The surface this binder covers belongs to an HTH cro/C1-type domain-containing protein from an unclassified Sporosarcina, and it is built mostly from helices, with a little loop at its edge. Helix-turn-helix domains of this family are best known for binding DNA. The binder is a nanobody, and both chains are numbered sequentially from their first residue. No laboratory measurement went into this account: the structures and the binding outcomes are all computed.

Target: MDIGKFLRQCRKDHGMKQEELAFALNINQSDVSKIERGEKYPALDIFRNWTVQTQAIDLGIAFLYGTEILNTLPDIINTMSTMVAGIIHLF
Starting nanobody: EVQLVESGGGLVQAGGSLRLSCVASGIITDGYRLAWYRQPPGNERDWVATIVGSYILYADSVKGRFTVSRDNAKNTLYLQMNSLEPEDTATYYCWDRNRNIWGQGTLVTVSS

In silico complex, binder last:
């Protein structure tokens, strides 16, 4: 699995331009482009922040550690929705 | 309210093929994270495949045998299942992660 291809898809799915993501990651747009084309490997902190900025932490975990999280993803999402609803009721 | 309806399940012999469809009542564009899950009888739900835009992931147990595709004009997600094995017997569900909605499922039974 190509890390650059994965990260590019995360950005495109979130609707971010390369320059917008570069600003969010505090790196040059050329670095974003090189990482996406596989010409440069991202440091671990850049990879992590990339998945945070593109709201793809779950996919990033699946990429690094295997797809096992995808078995439980629906349950995780349901738990988060319940917690948000509960918090609203407290206020 | 968007609903998902699966179809195409049935009884098939081992080695056979089936194509499942999941029709959405609302728009599903390339930005939607769509997935196929399955629940074998008496067992927990298993992840099968995910599609987001052109990016597709498959569970190791189905890789090379199953193919996911989507037709955005028809709001339809497909699962082409080839070289079916008895272990593929399950109720198959489509899931729209963005909306967190599920279809009602379609049963696939693979006989030996």
């Amino acid at each position: 699995m190509d890390i650059g291809k994965f990260l590019r898809q995360c950005r495109k799915d979130h609707g971010m331009k390369q320059e917008e993501l570069a600003f969010a990651l505090n790196i040059n747009q050329s670095d974003v482009s090189k990482i996406e084309r596989g010409e440069k490997y991202p440091a671990l902190d850049i990879f992590r922040n990339w998945t945070v900025q593109t709201q793809a932490i779950d996919l990033g975990i699946a990429f690094l550690y295997g797809t096992e999280i995808l078995n439980t993803l629906p349950d995780i999402i349901n738990t988060m929705s319940t917690m948000v609803a509960g918090i609203i009721h407290l206020f | 309210e968007v609903q998902l309806v699966e179809s195409g399940g049935g009884l098939v012999q081992a080695g056979g093929s089936l194509r499942l469809s999941c029709v959405a009542s609302g728009i599903i564009t390339d930005g939607y994270r769509l997935a196929w899950y399955r629940q074998p009888p008496g067992n927990e739900r298993d992840w099968v495949a995910t599609i987001v835009g052109s990016y597709i992931l498959y569970a190791d147990s189905v890789k090379g045998r199953f193919t996911v595709s989507r037709d955005n004009a028809k709001n339809t997600l497909y699962l082409q299942m080839n070289s079916l094995e008895p272990e593929d017997t399950a109720t198959y569900y489509c899931w729209d992660r963005n909306r967190n909605i599920w279809g009602q499922g379609t049963l696939v039974t693979v006989s030996s």

The target surface is mixed. F6, C10, L59, L70, L73 and I77 offer greasy patches, while Q9, D13, D58 and D75 add polar or negatively charged spots, and M1 and Q55 sit in loops. Each step below was tried on the running best, the strongest predicted design up to that point. The starting nanobody had no reliable modelled placement on the target, so its own contacts can't be described.

Step 1 was Y55F, in the second binding loop, CDR2. It removes a hydroxyl from an aromatic ring, and what Y55 touched beforehand is unknown. With Y55F in place, predicted binding to the target was stronger than for the running best, so F55 was carried forward. F55 lay against the target's F6, Q9, C10 and L59. A ring without a hydroxyl probably suits this largely greasy pocket.

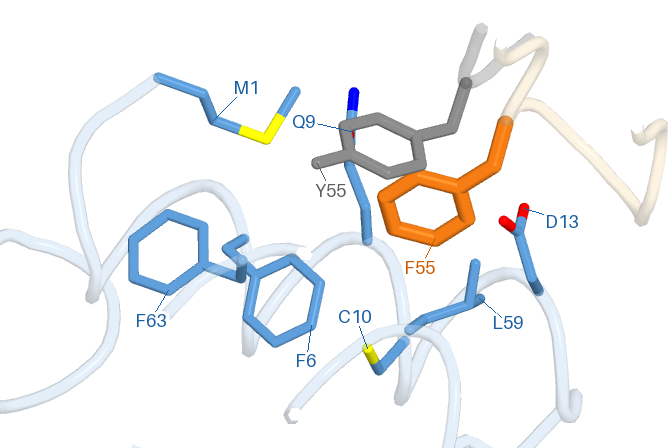
Close-up of Y55F, with the old side chain in gray, the new one in orange and target residues including F6, Q9, C10 and L59 in blue. Here and below, any dashes link polar atoms that lie close in one sampled model; a bond that most other predictions lack is treated as absent in the text.

Step 2 was R33I, in CDR1. R33 formed a salt bridge with the target's D58, lay against it, and reached the backbone of Q55 with a side-chain hydrogen bond. Under R33I, predicted binding was unaffected, and R33 stayed. I33 kept only the contact with D58. Losing a charge pair at no visible cost suggests that the pair was adding little in this design.

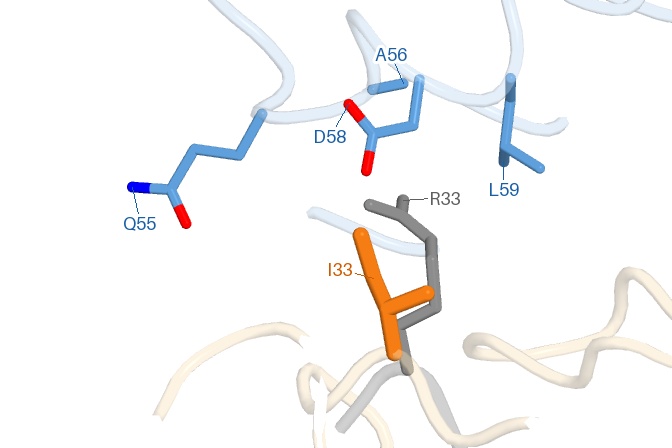
Close-up of R33I beside the target's Q55, A56, D58 and L59.

Step 3 joined two CDR2 changes, V52H + S54T. V52 rested on the target's L59, while S54 hydrogen-bonded to D13 through both its backbone and its side chain. In terms of predicted binding, the pair was an improvement over the running best, and both changes were kept. H52 still rested on L59. T54 now hydrogen-bonded to Q9 as well as D13, again through backbone and side chain, and its added methyl may have helped it sit against D13. The pair alone can't say which change mattered more.

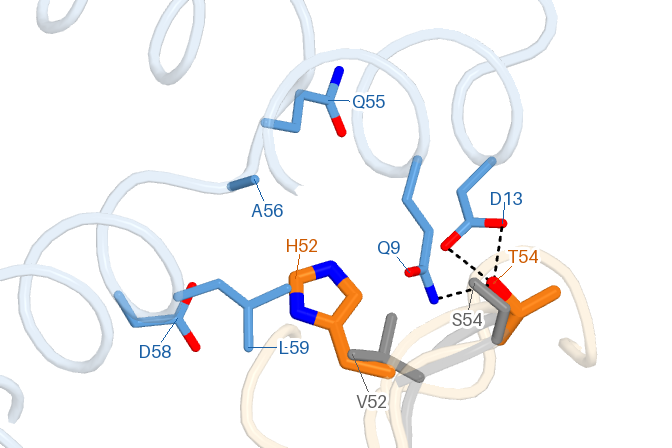
Close-up of V52H + S54T, with the target's Q9, D13, Q55, A56, D58 and L59.

Step 4 was T54S, which put serine back while leaving H52 in place. T54 had the hydrogen bonds to Q9 and D13 just described. The T54S variant kept its predicted affinity, and T54 stayed in the running best. S54 held a side-chain hydrogen bond to Q9 and rested against it, but lost D13. Since both residues carry a hydroxyl, either may serve here, which hints that H52 brought much of the previous gain.

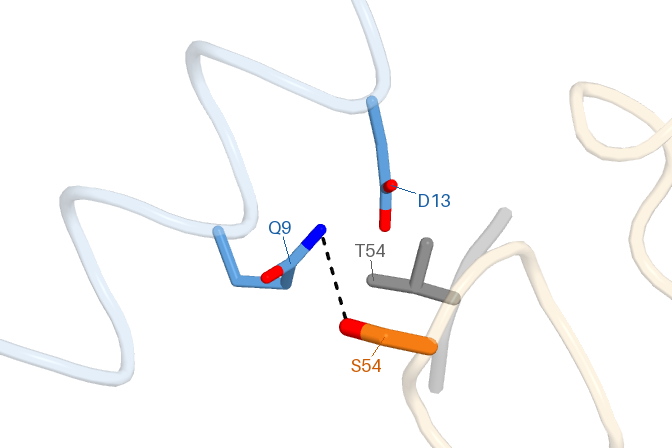
Close-up of T54S, with the target's Q9 and D13.

Step 5 was T54S + F55R. T54 was bonded to Q9 and D13, and F55 sat among F6, Q9, C10 and L59. With both changes in place, predicted binding was far weaker than for the running best, and neither was kept. The model no longer gave a dependable placement, so there are no new contacts to read. T54S alone had been harmless, so suspicion falls on F55R: a charged side chain is a poor match for a mostly greasy pocket.

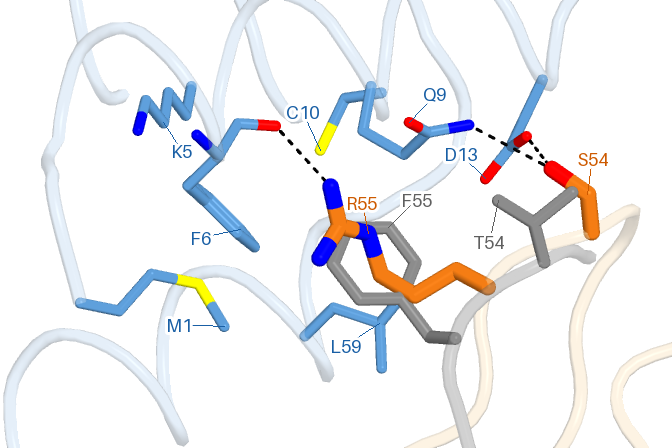
Close-up of T54S + F55R, with target residues including F6, Q9, C10, D13 and L59.

Step 6 was G31M, in CDR1. G31 had no lasting contact with the target. Under G31M, predicted binding was better, and M31 joined the running best. M31 made no lasting contact either. The one recorded gain was elsewhere: the side chain of H52 now hydrogen-bonded to the backbone of the target's Q55. The contacts don't show how M31 would cause that, so the reason stays open.

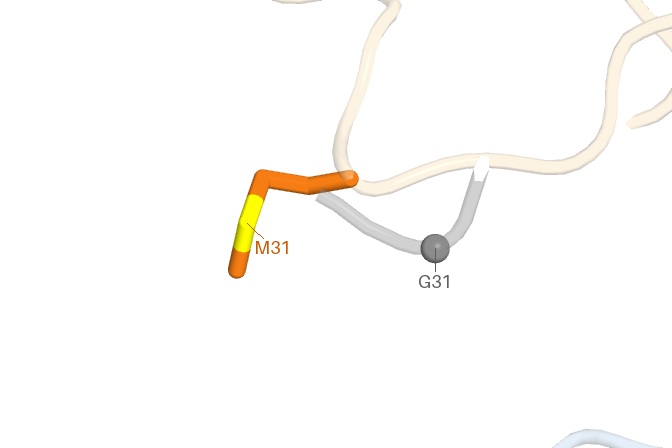
Close-up of G31M, where no target residue is near enough to be drawn.

Step 7 was G53S + T54R, in CDR2. G53 only grazed the target's D13, while T54 rested on D13, bonded to it through backbone and side chain, and reached Q9 with its side chain. In terms of predicted binding, this pair was a large step backward from the running best, and it was dropped. S53 and R54 both merely skimmed D13, and T54's hydrogen bonds were gone. New contacts from R33 and H52 to Q55, and from L57 to L59, did not make up for that. Arginine's bulk may be the problem, since its charge should suit D13, but the two changes weren't separated.

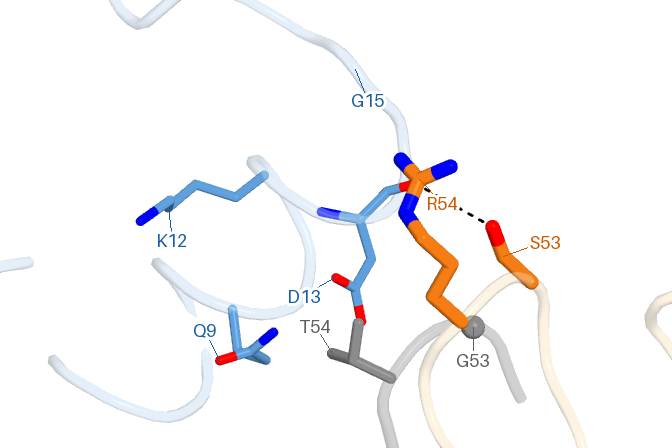
Close-up of G53S + T54R, with the target's Q9, K12, D13 and G15.

Step 8 was G53P + F55L. G53 grazed D13, and F55 now touched M1 as well as F6, Q9, C10 and L59. The G53P + F55L variant kept its predicted affinity, and the running best stayed as it was. P53 rested on D13, while L55 touched Q9 and D13 and added a backbone hydrogen bond to D13. Around them, R33 exchanged its salt bridge with D58 for a hydrogen bond to Q55, H52 bonded to D58 instead of the Q55 backbone, T54 lost its bond to Q9, and L57 settled on L59. Gains and losses may simply have balanced.

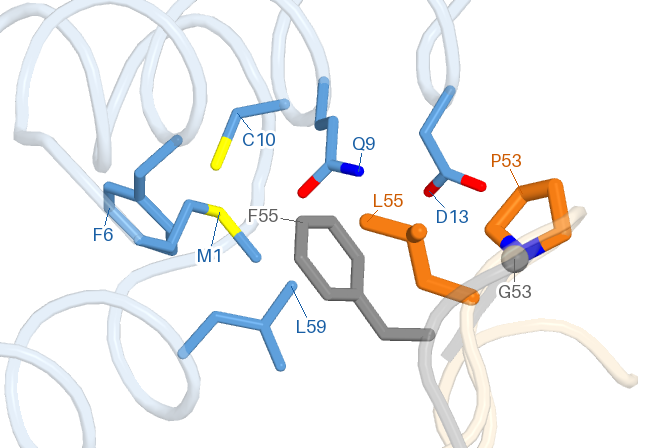
Close-up of G53P + F55L, with target residues including F6, Q9, C10, D13 and L59.

Step 9 was T54L + L57F, again in CDR2. T54 held its bonds to Q9 and D13, and L57 brushed the target's L59, T67 and L70. With these changes in place, predicted binding was far weaker than for the running best, and both were discarded. No dependable placement came out of the model. Leucine can't make the side-chain hydrogen bonds that threonine made, which may be part of the cause, but L57F could share the blame.

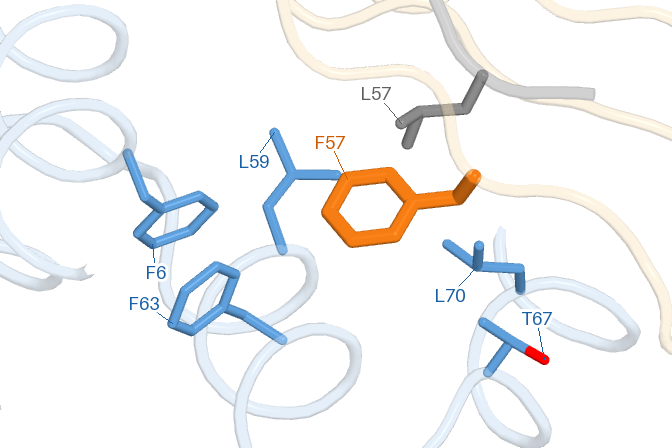
Close-up of L57F, with the target's F6, L59, F63, T67 and L70.

Step 10 was G53A + W95N. G53 grazed D13, and W95, in CDR3, lay across the target's L73, P74 and I77. Under G53A + W95N, predicted binding was far worse, and the running best was unchanged. The placement was again unreliable. A small polar asparagine would be a weak substitute for tryptophan on a greasy patch, though the pair leaves G53A's share unknown.

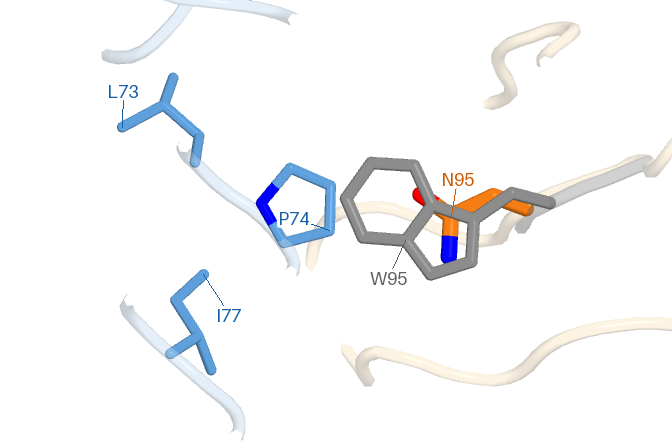
Close-up of W95N, with the target's L73, P74 and I77.

Step 11 was G53N + F55G. G53 grazed D13, and F55 filled its pocket of M1, F6, Q9, C10 and L59. In terms of predicted binding, the pair was a large step backward from the running best, and it was not kept. N53 rested on D13 and its side chain hydrogen-bonded to the D13 backbone, while G55 offered only a backbone hydrogen bond to D13. R33 left D58 for Q55, and T54 lost its bond to Q9. Glycine has no side chain to fill the pocket, a likely part of the loss.

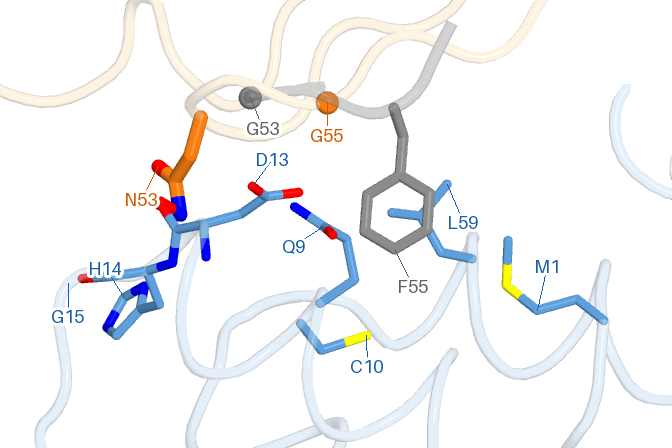
Close-up of G53N + F55G, with target residues including Q9, C10, D13, H14 and L59.

Step 12 was H52L. H52 rested on the target's L59, and its side chain hydrogen-bonded to the backbone of Q55. The H52L variant lost much of its predicted affinity, and H52 stayed. L52 touched more of the surface, namely F6, Q9, D13 and L59, while Y32 and the G53 backbone picked up D13. T54, however, lost every contact with D13. Leucine can't replace histidine's hydrogen bond, and the extra greasy contact evidently didn't compensate.

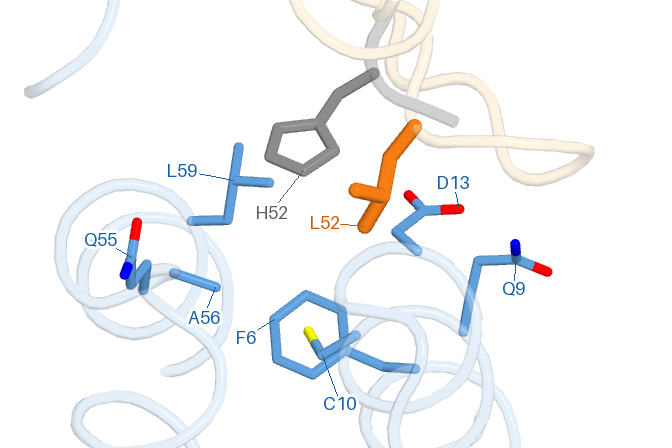
Close-up of H52L, with target residues including F6, Q9, D13, Q55 and L59.

Step 13 was G53N on its own, where G53 had only grazed D13. With G53N in place, predicted binding was weaker than for the running best, and G53 stayed. N53 did gain a side-chain hydrogen bond to the D13 backbone and rested on D13. But R33 swapped its salt bridge with D58 for contact with Q55, and T54 no longer rested on D13, though L57 gained L59. The larger side chain may have disturbed its neighbors. The drop was smaller than in step 11, so F55G probably added to the loss there.

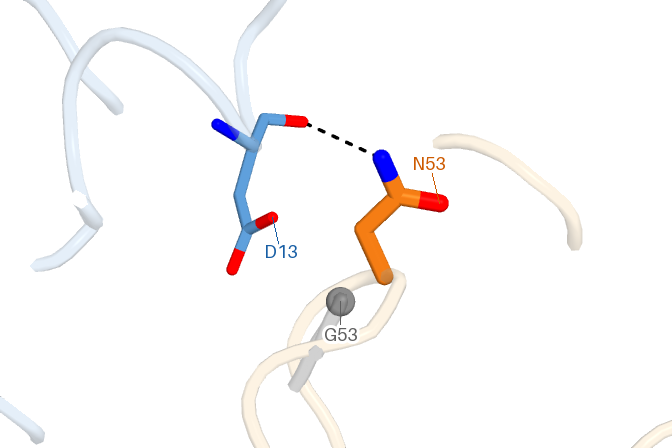
Close-up of G53N, with the target's D13.

Step 14 was H52P, at the position that rested on L59 and bonded to the Q55 backbone. Under H52P, predicted binding was far worse, and histidine stayed again. P52 still touched L59, and the F55 backbone gained a hydrogen bond to D13, while L57 gained L59. T54 lost its bond to Q9 and its contact against D13, and F55 lost C10. Like leucine, proline has no side-chain group to make histidine's hydrogen bond, the likeliest shared reason.

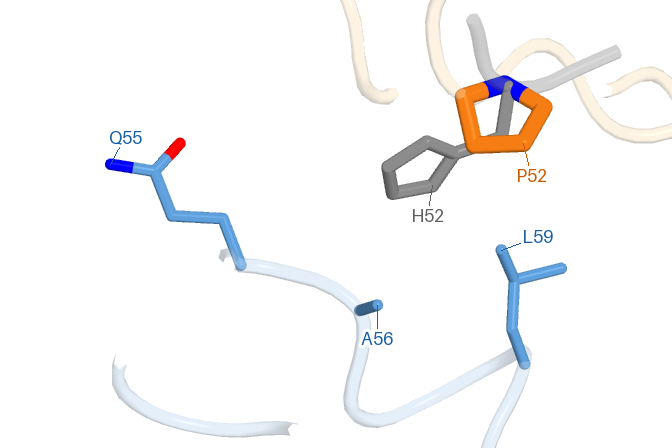
Close-up of H52P, with the target's Q55, A56 and L59.

Step 15 was F55D + R97Y. F55 sat in its pocket, and R97, in CDR3, formed a salt bridge with D58 and lay against I77. In terms of predicted binding, the pair was a large step backward from the running best, and neither change was kept. The model gave no placement worth reading. Aspartate puts a negative charge in a mostly greasy pocket, and tyrosine can't form arginine's salt bridge; either could be responsible.

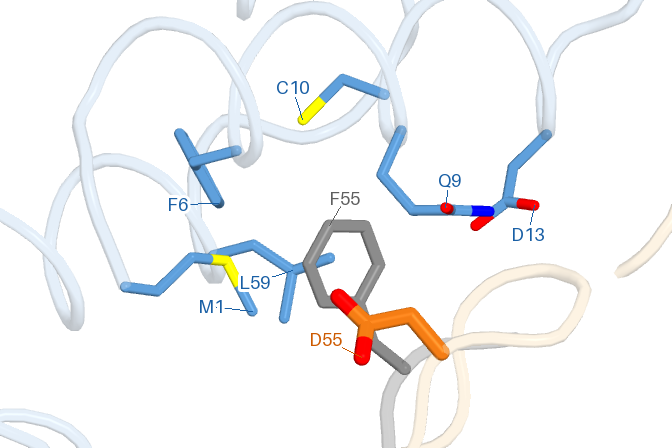
Close-up of F55D, with target residues including F6, Q9, C10, D13 and L59.

Step 16 was F55Y, the reverse of step 1. F55 touched M1, F6, Q9, C10 and L59. The F55Y variant lost much of its predicted affinity, and F55 stayed. Y55 kept most of those contacts but not C10. R33 moved from D58 to Q55, and T54 no longer rested on D13. As in step 1, the extra hydroxyl seems a poor fit for this pocket.

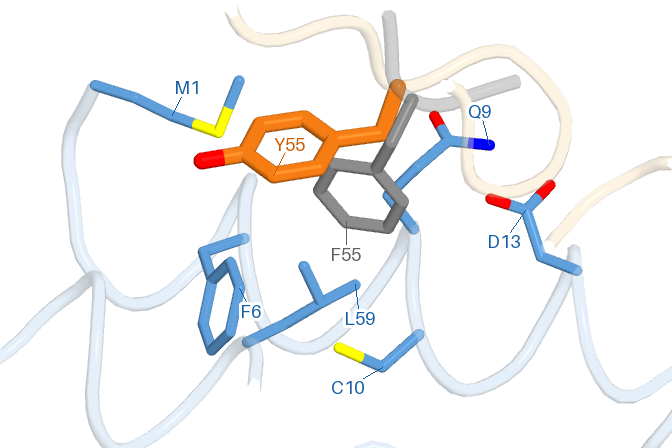
Close-up of F55Y, with target residues including M1, F6, Q9, C10 and L59.

Step 17 was R33L, back in CDR1, where R33 held a salt bridge with D58. With R33L in place, predicted binding was far stronger than for the running best, and L33 was carried forward. L33 simply rested on D58. Giving up a charge pair for that doesn't explain so large a gain. Isoleucine had been neutral here, but in an earlier design without H52, T54 or M31, so the surroundings may matter as much as the side chain's shape.

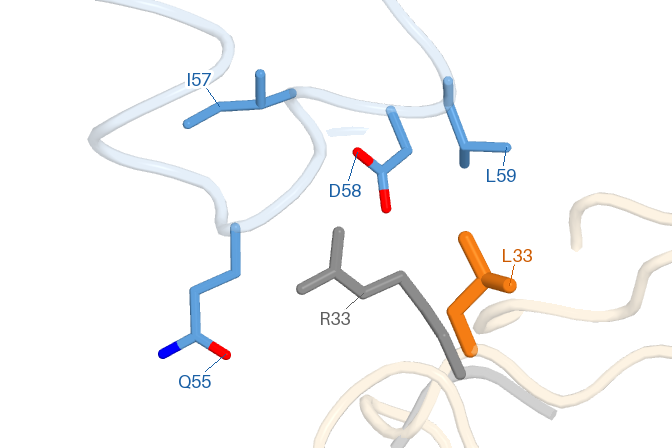
Close-up of R33L, with the target's Q55, I57, D58 and L59.

Step 18 was R97L. R97 formed a salt bridge with D58 and lay against I77. Under R97L, predicted binding was far worse, and R97 stayed. L97 touched D58, L73 and I77, and H52 gained A56 and a hydrogen bond to D58, while T54 lost its backbone bond to Q9. With R33 already gone, losing R97 left D58 without a positively charged partner, which may be why it cost so much.

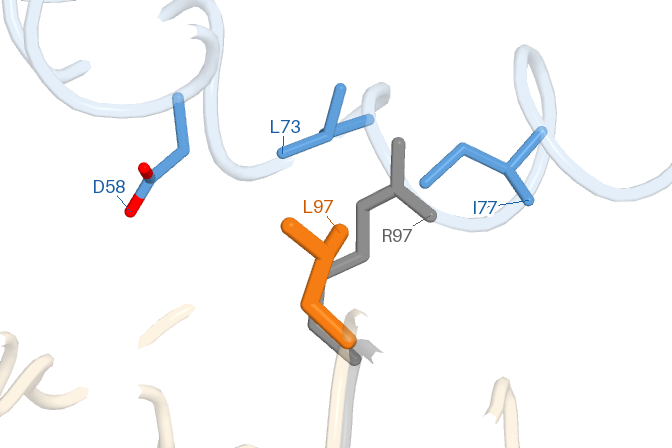
Close-up of R97L, with the target's D58, L73 and I77.

Step 19 was M31H + W95Y. M31 now skimmed D13, H14, T54 and Q55, and W95 covered L73, P74 and I77. In terms of predicted binding, the pair was a step backward from the running best, and it was dropped. H31 rested on H14, and R97 also came to rest on D58, but Y95 kept only P74. Tyrosine's smaller aromatic surface may explain part of the loss, though M31H wasn't tested alone.

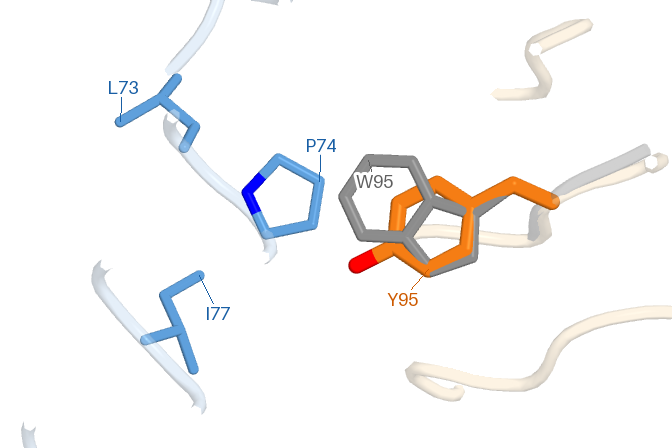
Close-up of W95Y, with the target's L73, P74 and I77.

The overall best was therefore the design from step 17, which carries G31M, R33L, V52H, S54T and Y55F and is predicted to bind far more strongly than the starting nanobody.

Final nanobody: EVQLVESGGGLVQAGGSLRLSCVASGIITDMYLLAWYRQPPGNERDWVATIHGTFILYADSVKGRFTVSRDNAKNTLYLQMNSLEPEDTATYYCWDRNRNIWGQGTLVTVSS

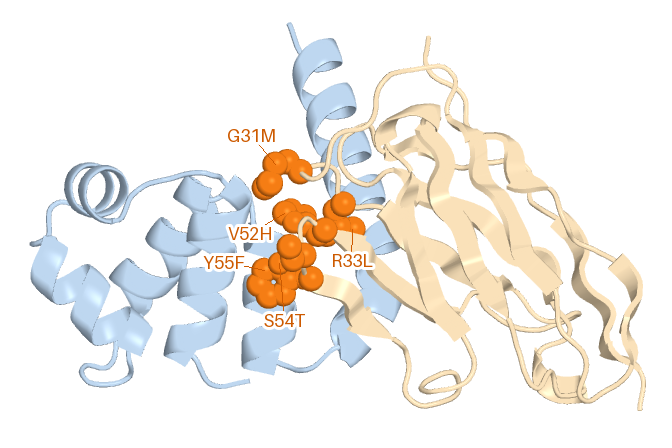
The whole final complex, with the target in pale blue, the binder in pale orange and the changed side chains as orange spheres.

What does this target want from a binder? In CDR2, the predictions favor phenylalanine at 55, set among M1, F6, Q9, C10 and L59. Tyrosine was much worse, and charged residues or glycine appeared only in losing pairs; leucine held level, but alongside G53P. Position 54 wants a small hydroxyl side chain, threonine or serine, near Q9 and D13, while arginine and leucine there came only with losses. Position 52 wants histidine, able to hydrogen-bond to the Q55 backbone as well as touch L59; leucine and proline both cost a lot. Glycine is the safest choice at 53, since asparagine hurt even while gaining a hydrogen bond.

In CDR3, the predictions favor arginine at 97 to pair with D58, and a broad aromatic at 95 over L73, P74 and I77, although W95 was only ever changed alongside something else. In CDR1, leucine at 33 is strongly favored in the final design, and methionine at 31 helped for reasons the contacts don't reveal. The framework also contributes in the model: R45 forms a salt bridge with D75, W47 covers T67, L70 and N71, and Y37 and W102 rest on P74. None of those was varied, so their importance is inferred from contacts alone.

The broader lesson is to keep charge out of the greasy pocket around F6, keep a positive partner for D58, and be wary of judging a change by its new contacts alone. Several changes gained contacts and were still predicted to bind worse.